# An antibody interface on a Burkholderiaceae RRM protein

The surface covered by this antibody Fv spans two helices, their neighbouring loops and a little strand on an RRM domain-containing protein from Burkholderiaceae. It mixes charged side chains, hydrophobic patches and exposed backbone. Every structure and binding outcome here is a computed prediction, with no experiment behind it.

Target: MGELWIGNVEADVTPEEIKAFLGKYGLPPFDAIQYVPGSGDRPAVILTYENIDADTLRTFQPRIHNLFWKNRSIVVQVVPTRSEN

Starting design: VH: DVQLQESGPSLVKPSQTLSLTCSVTGDIGAVDNLSWIRKFPGNRLEYMGYVLDNGSEYYNPSLKSRISITRDTSKNQYYLDLNSVTTEDTATYYCANMGFDYWGQGTLVTVSA VL: DIVLTQSPATLSVTPGNSVSLSCRASQSVEALLHWYQQKSHESPRLLIKAASERASGIPSRFSGSGSGTDFTLSINSVETEDFGMYFCQQGVTDPNTFGGGTKLEIK

Folding the sequences together gives this model.
Amino acid sequence: MGELWIGNVEADVTPEEIKAFLGKYGLPPFDAIQYVPGSGDRPAVILTYENIDADTLRTFQPRIHNLFWKNRSIVVQVVPTRSEN
Amino acid sequence: DVQLQESGPSLVKPSQTLSLTCSVTGDIGAVDNLSWIRKFPGNRLEYMGYVLDNGSEYYNPSLKSRISITRDTSKNQYYLDLNSVTTEDTATYYCANMGFDYWGQGTLVTVSA
Amino acid sequence: DIVLTQSPATLSVTPGNSVSLSCRASQSVEALLHWYQQKSHESPRLLIKAASERASGIPSRFSGSGSGTDFTLSINSVETEDFGMYFCQQGVTDPNTFGGGTKLEIK
């Protein structure tokens, strides 16, 4: 299980828009999404991948980090895990 | 509906550069980034690589520094250059989107003296 | 490189019967295992992504299962249009390697 953080995303972004965006860069589909208010006006989402590990997500992260999307430069980070499963 | 099509020479001599073009037509917004794959005689498939619009790139180490993948978004075209070819580069070459749900029809390139 | 071993190399089946195709990885590929069909004179067609998710437009008689190192593509009630080559591919580690394929042919 791994989690992907996407910060500075447009506040009204839908799960469908995120999936379409990720697919253009060859990222796998996520299993769950959580919306997290950012510091100030920079909202974020956390994407959960139940069957893909954090180390694997780190190989995908450079494909989309710092892209300009929906009038914002997004910040993409892999959420650190507590274990090495 | 989106269509991908490879074009280029079908015969290349050893030591030359193999140059192919992938053209995207139709719903071009469905395929923003492309990758290249080749199929050798005997049904062995090899992922060759990609270059994305944010500078992220991957080239298969089996191709070392012989490969270059580039794009011209104003023409909706993507290019593959493979330098210093040998007969071992004889294969059918495909372009595909990053999710692999759209593929070109493939073009057979024979490397022969 | 991760080696994907597909078995059997050739599978002969009478239309209407069901079959299973195996893909075994030399090390874990988690759930990032994809299945493709390639018919004669056609390009590859994505069937299953991420081990079990059918691609758009793929008939429900195709299903995928497995995780880690052992994966199966199942075709329930094979139709004449299903004959051809089937390939697996891992997406976890560069280079994203392919299996050697299984040829599905009419018995």

Binder residues are marked HC (heavy chain) or LC (light chain), and unmarked residues belong to the target. Numbering is sequential along each chain. Each mutant is built on and compared with the current lead, initially the starting design.

## The Asp53 and Lys24 regions

Q: LC Glu30 hydrogen-bonds to Thr56 and the backbone of Asp53, but lies near that aspartate's negative charge. Does LC E30Q gain or lose affinity?

A: Neither, by prediction, so it is not kept. Glutamine preserves both bonds, adds one to the Asp53 side chain and rests against Ile52. Removing the like charge seems insufficient here.

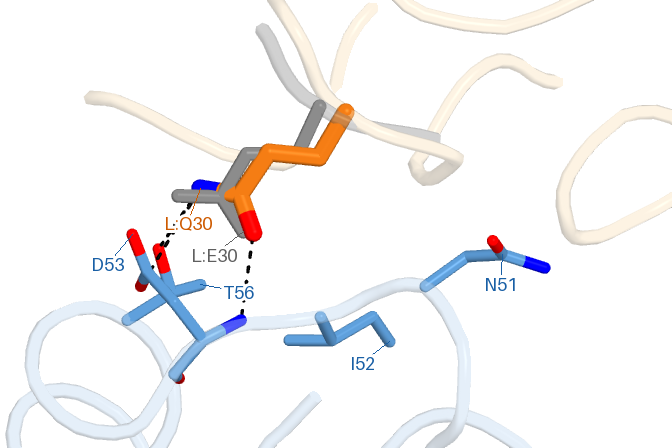
LC E30Q beside Ile52, Asp53 and Thr56, with the old side chain gray, the new one orange and target residues blue. Only one of the repeated predictions is pictured each time, with dashes for its possible hydrogen bonds; some don't hold up in repeat predictions, and the text doesn't count them.

Q: HC Met98, in CDR-H3, lies against Lys24 and Tyr25. Does HC M98Q raise binding?

A: It doesn't; predicted binding falls steeply. No reliable pose emerges, but a polar amide plausibly replaces methionine poorly against a ring and lysine's hydrocarbon stem.

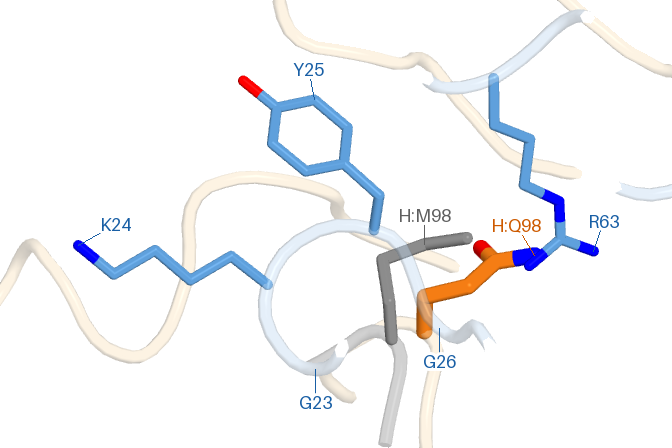
HC M98Q, overlaid on the earlier pose, near Lys24, Tyr25 and Arg63.

Q: HC Gly29 hydrogen-bonds through its backbone to Lys24, while LC Ala31 touches Asn51 and bonds to it backbone to backbone. Do HC G29Y and LC A31P together improve complementarity?

A: No, modelled binding is far worse, and the pose is uncertain. Proline lacks a backbone NH and tyrosine needs room, so either could be responsible.

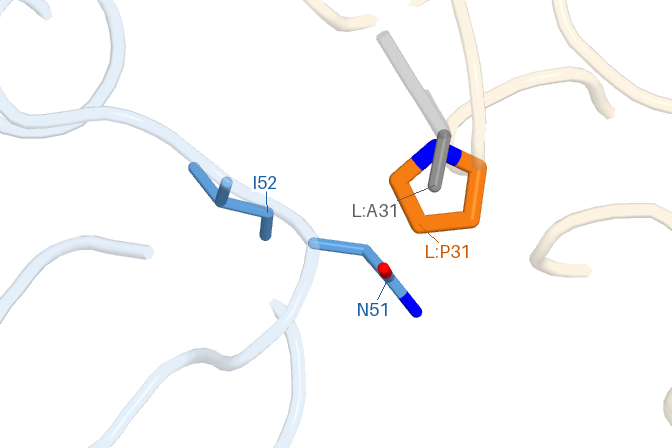
LC A31P beside Asn51 and Ile52.

## Around Arg63 and Phe60

Q: HC Tyr50 leans on Arg63 and hydrogen-bonds to it, while LC Gly91 grazes Phe60. Do HC Y50V and LC G91Q make the association less stable?

A: Yes, it is predicted to be far less stable, with no dependable pose. Losing the ring or burying an amide might explain this, but the two cannot be separated.

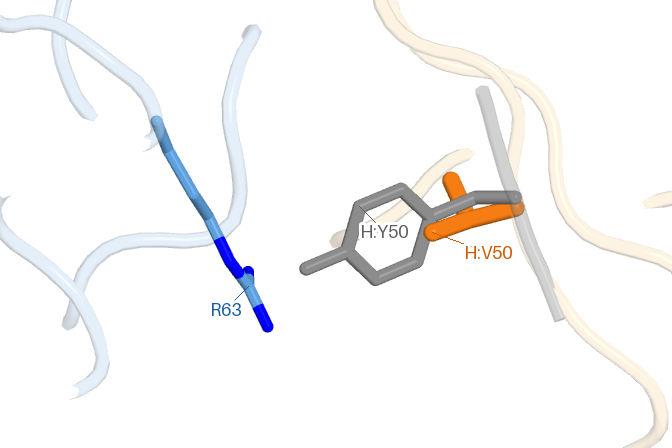
HC Y50V, overlaid on the earlier pose, beside Arg63.

Q: HC Asn54 bonds to the backbone of Pro62 and Arg63 and touches Leu67. Would HC N54K be worth keeping?

A: Yes, predicted binding improves, and this becomes the current lead. Lysine bonds to the backbone of Pro62 and His65 while still meeting Leu67. Its longer reach may suit these carbonyls in this setting.

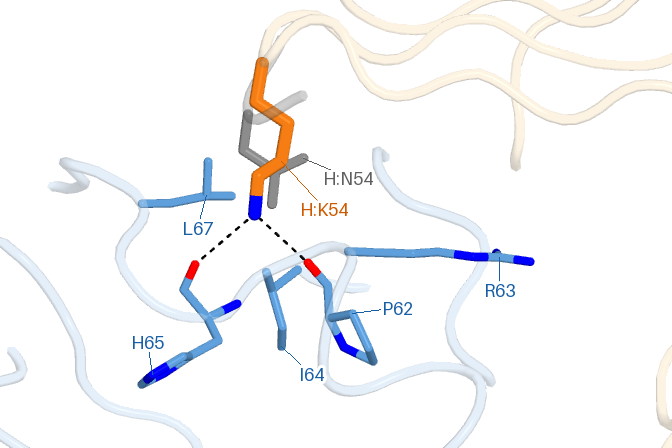
HC N54K among Pro62, Arg63, His65 and Leu67.

Q: LC Glu30 still bonds to Thr56 and the Asp53 backbone, and LC Gly91 scarcely reaches Phe60. How do LC E30Q and LC G91Y together affect the bound state?

A: It is stabilised in the model, and both carry forward. Glutamine adds its bond to the Asp53 side chain and tyrosine settles against Pro28 and Phe60, though LC Ala31 loses its hold on Asn51. Since LC E30Q alone was neutral earlier, the ring covering a hydrophobic patch is the likelier contributor, but it is untested alone.

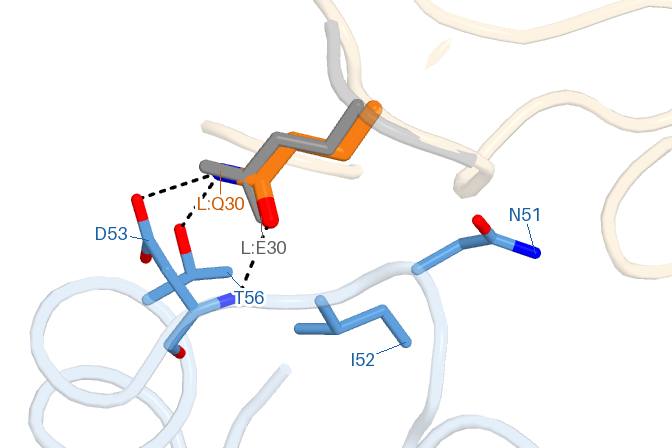
LC E30Q with Asn51, Ile52, Asp53 and Thr56.

## Hydrogen bonds along the target backbone

Q: HC Gly29 bonds to Lys24, and HC Lys54 to the backbone of Pro62 and His65. Does combining HC G29A with HC K54N gain or lose affinity?

A: Expected affinity is about the same, so the current lead stays. Alanine keeps the Lys24 bond, and asparagine finds the Arg63 backbone. Lysine may matter less here, unless alanine offsets its loss.

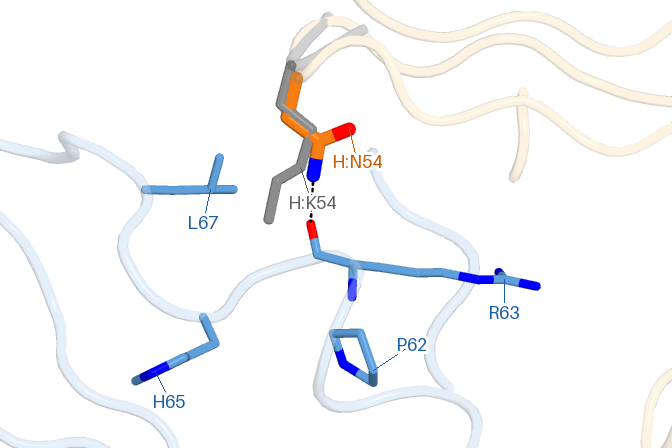
HC K54N near Pro62, Arg63, His65 and Leu67.

Q: LC Gln30 touches Ile52 and bonds to Thr56 and to both the backbone and side chain of Asp53. Does LC Q30L raise binding?

A: It doesn't; computed binding drops sharply. Leucine contacts Ile52 and Thr56, but its side chain cannot hydrogen-bond, probably leaving polar partners unsatisfied. A new salt bridge from LC Asp94 to Arg63 does not rescue it.

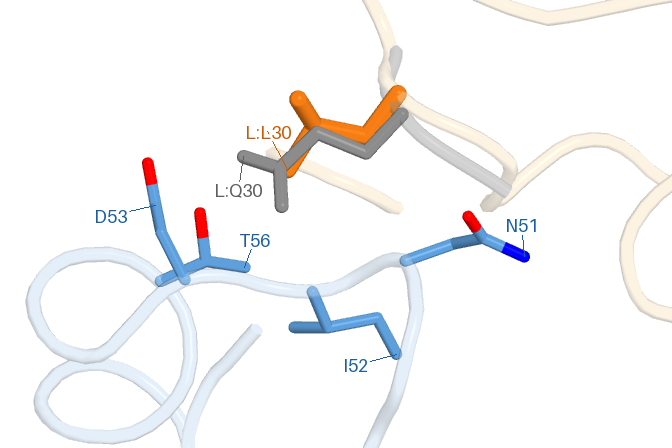
LC Q30L beside Ile52, Asp53 and Thr56.

## The heavy chain over Arg63 and Tyr25

Q: HC Leu52 rests against Arg63. Does HC L52Y improve complementarity?

A: No, predicted binding worsens. Tyrosine only brushes Tyr25, Pro62 and Arg63. HC Asp32 and HC Met98 gain contacts, but HC Asn33 and HC Tyr50 lose packing, and HC Asp53 loses its bond to Tyr25. The larger ring seems to unsettle its neighbours.

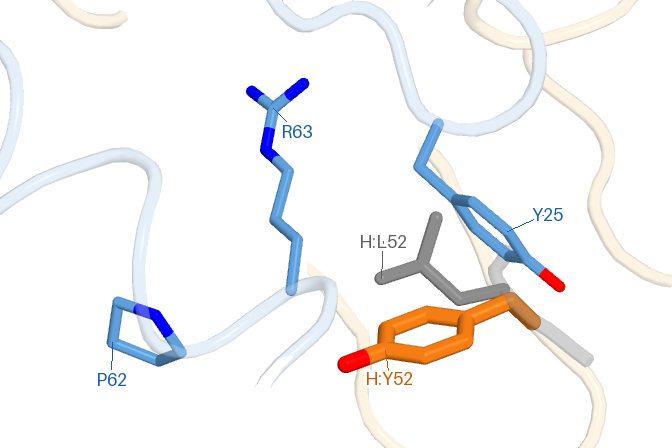
HC L52Y near Tyr25, Pro62 and Arg63.

Q: HC Tyr50 also lies against Arg63. Does HC Y50L make the association less stable?

A: Yes, the modelled association weakens. Leucine makes no lasting target contact. Despite some gains elsewhere, HC Leu52 leaves Arg63 and LC Gln30 loses a bond to Asp53. An aromatic face probably supports arginine better than a shorter, branched side chain.

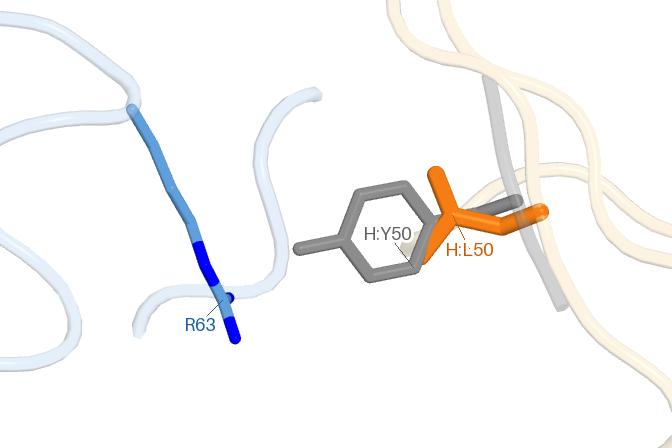
HC Y50L beside Arg63.

Q: HC Asp32 forms a salt bridge with Lys24. Would HC D32P be worth keeping?

A: Yes, computed binding improves, and this mutant becomes the current lead. Proline nestles against Lys24 and Tyr25. Nonpolar contact may be worth more here than the charge pair, and proline may also steady CDR-H1.

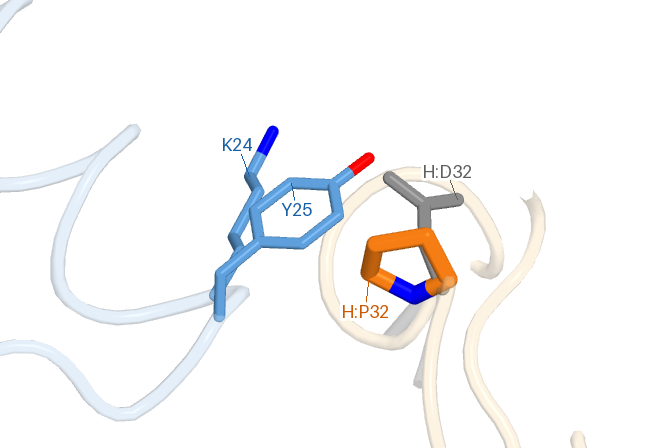
HC D32P with Lys24 and Tyr25.

## The loops around His65, Asn51 and Pro29

Q: HC Lys54 bonds to the backbone of Pro62 and His65, while LC Ala31 just skims Asn51. How would you characterise the impact of HC K54N with LC A31I?

A: The predicted bound state is essentially unaltered, and neither is kept. Asparagine bonds to the backbone of Pro62 and Arg63, and isoleucine meets Asn51 and Ile52. LC Gln30 loses its bond to the Asp53 side chain.

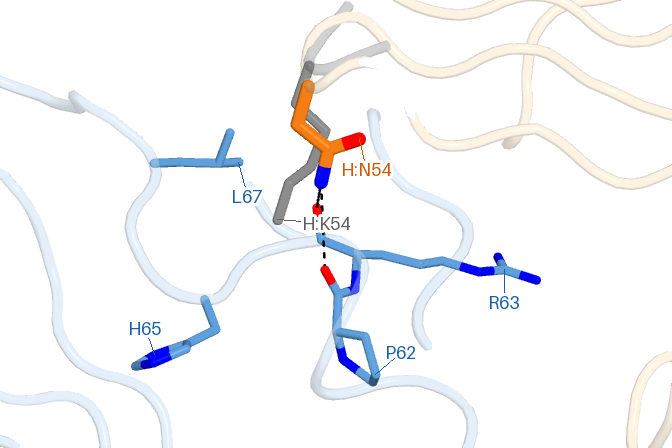
HC K54N beside Pro62, Arg63, His65 and Leu67.

Q: Starting from that same faint Asn51 contact, does LC A31I alone gain or lose affinity?

A: Neither, by prediction. Isoleucine again meets Asn51 and Ile52, perhaps offset by losing the same LC Gln30 bond and the contact of LC Glu53 with Pro29. The similarity to the previous mutant suggests that lysine and asparagine are now nearly interchangeable at HC 54.

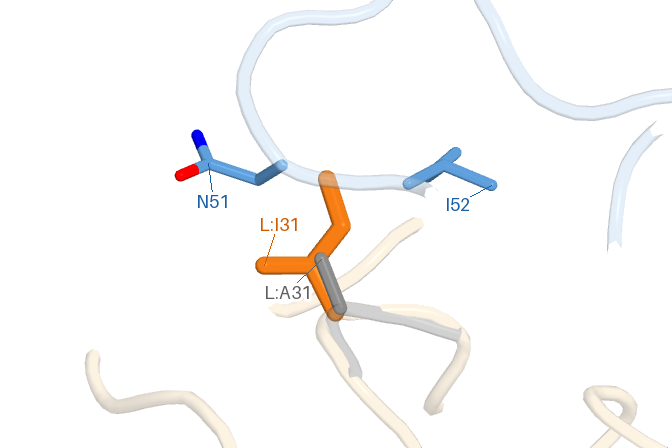
LC A31I beside Asn51 and Ile52.

Q: LC Gln30 retains its bonds to Asp53 and Thr56 in the current lead. With HC Pro32 present, does LC Q30L raise binding?

A: It doesn't; expected binding is again far lower. Leucine touches Ile52 and Thr56 without hydrogen bonds, and LC Glu53 slips off Pro29. The repeat strengthens the case for a polar residue here.

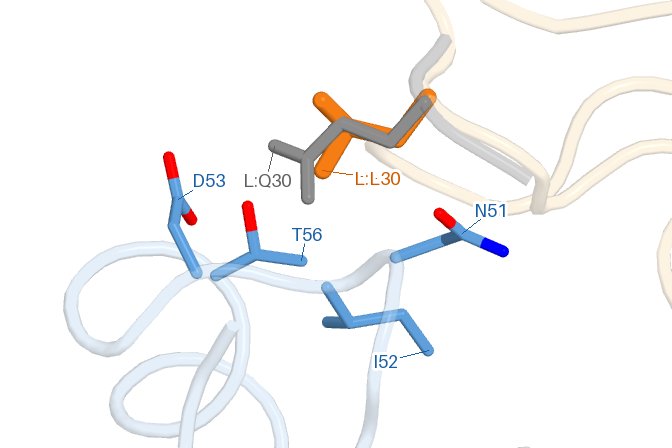
LC Q30L among Asn51, Ile52, Asp53 and Thr56.

Q: HC Glu57 has no persistent target contact, and LC Glu53 rests on Pro29. Do HC E57T and LC E53I improve complementarity?

A: No, modelled binding barely changes, and neither is adopted. Threonine likewise finds no steady partner, and isoleucine keeps the Pro29 contact, so neither charge appears essential.

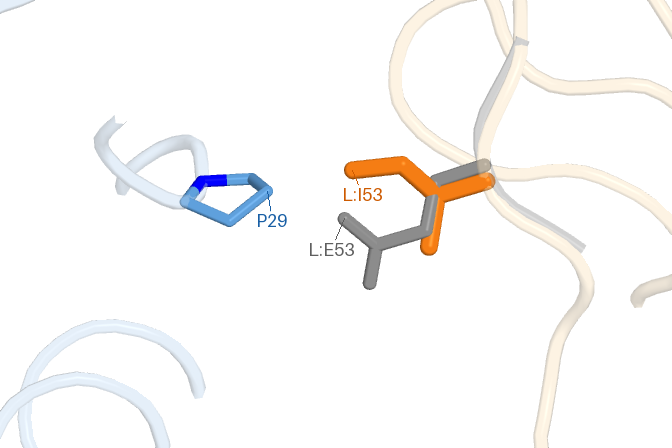
LC E53I beside Pro29.

## The whole interface

The best design carries HC D32P, HC N54K, LC E30Q and LC G91Y, and is predicted to bind far better than the start, with a confidently modelled interface.

Final design: VH: DVQLQESGPSLVKPSQTLSLTCSVTGDIGAVPNLSWIRKFPGNRLEYMGYVLDKGSEYYNPSLKSRISITRDTSKNQYYLDLNSVTTEDTATYYCANMGFDYWGQGTLVTVSA VL: DIVLTQSPATLSVTPGNSVSLSCRASQSVQALLHWYQQKSHESPRLLIKAASERASGIPSRFSGSGSGTDFTLSINSVETEDFGMYFCQQYVTDPNTFGGGTKLEIK

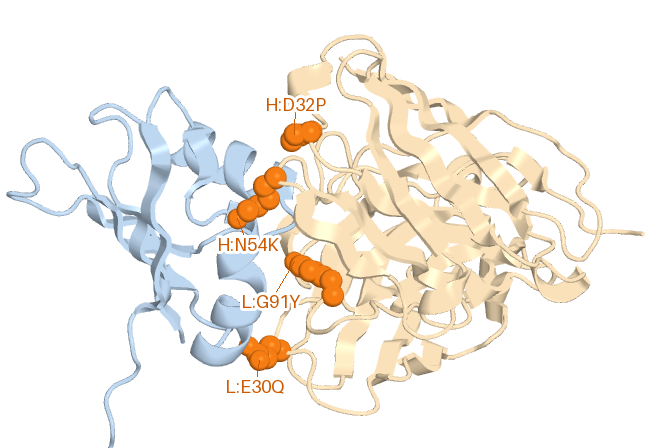
The final complex, with the target pale blue, the binder pale orange and side chains that differ from the start as orange spheres.

On the heavy chain, the predictions favour nonpolar cover around Lys24 and Tyr25 from HC Pro32 and HC Met98, alongside hydrogen bonds from HC Gly29, HC Asn33 and HC Asp53. Arg63 is best served by aromatic HC Tyr50 and compact HC Leu52. HC 54 suits a donor to the target backbone, with lysine's advantage depending on context.

On the light chain, they favour a polar LC 30 that bonds to Thr56 and the Asp53 backbone; the extra bond to the Asp53 side chain seems less important. LC Leu32 and LC Tyr91 supply hydrophobic cover for Pro28 and Phe60.

The predictions argue against leucine at LC 30 or HC 50, glutamine at HC 98 and tyrosine at HC 52. HC G29Y with LC A31P, and HC Y50V with LC G91Q, are disfavoured as pairs, with the individual blame unresolved.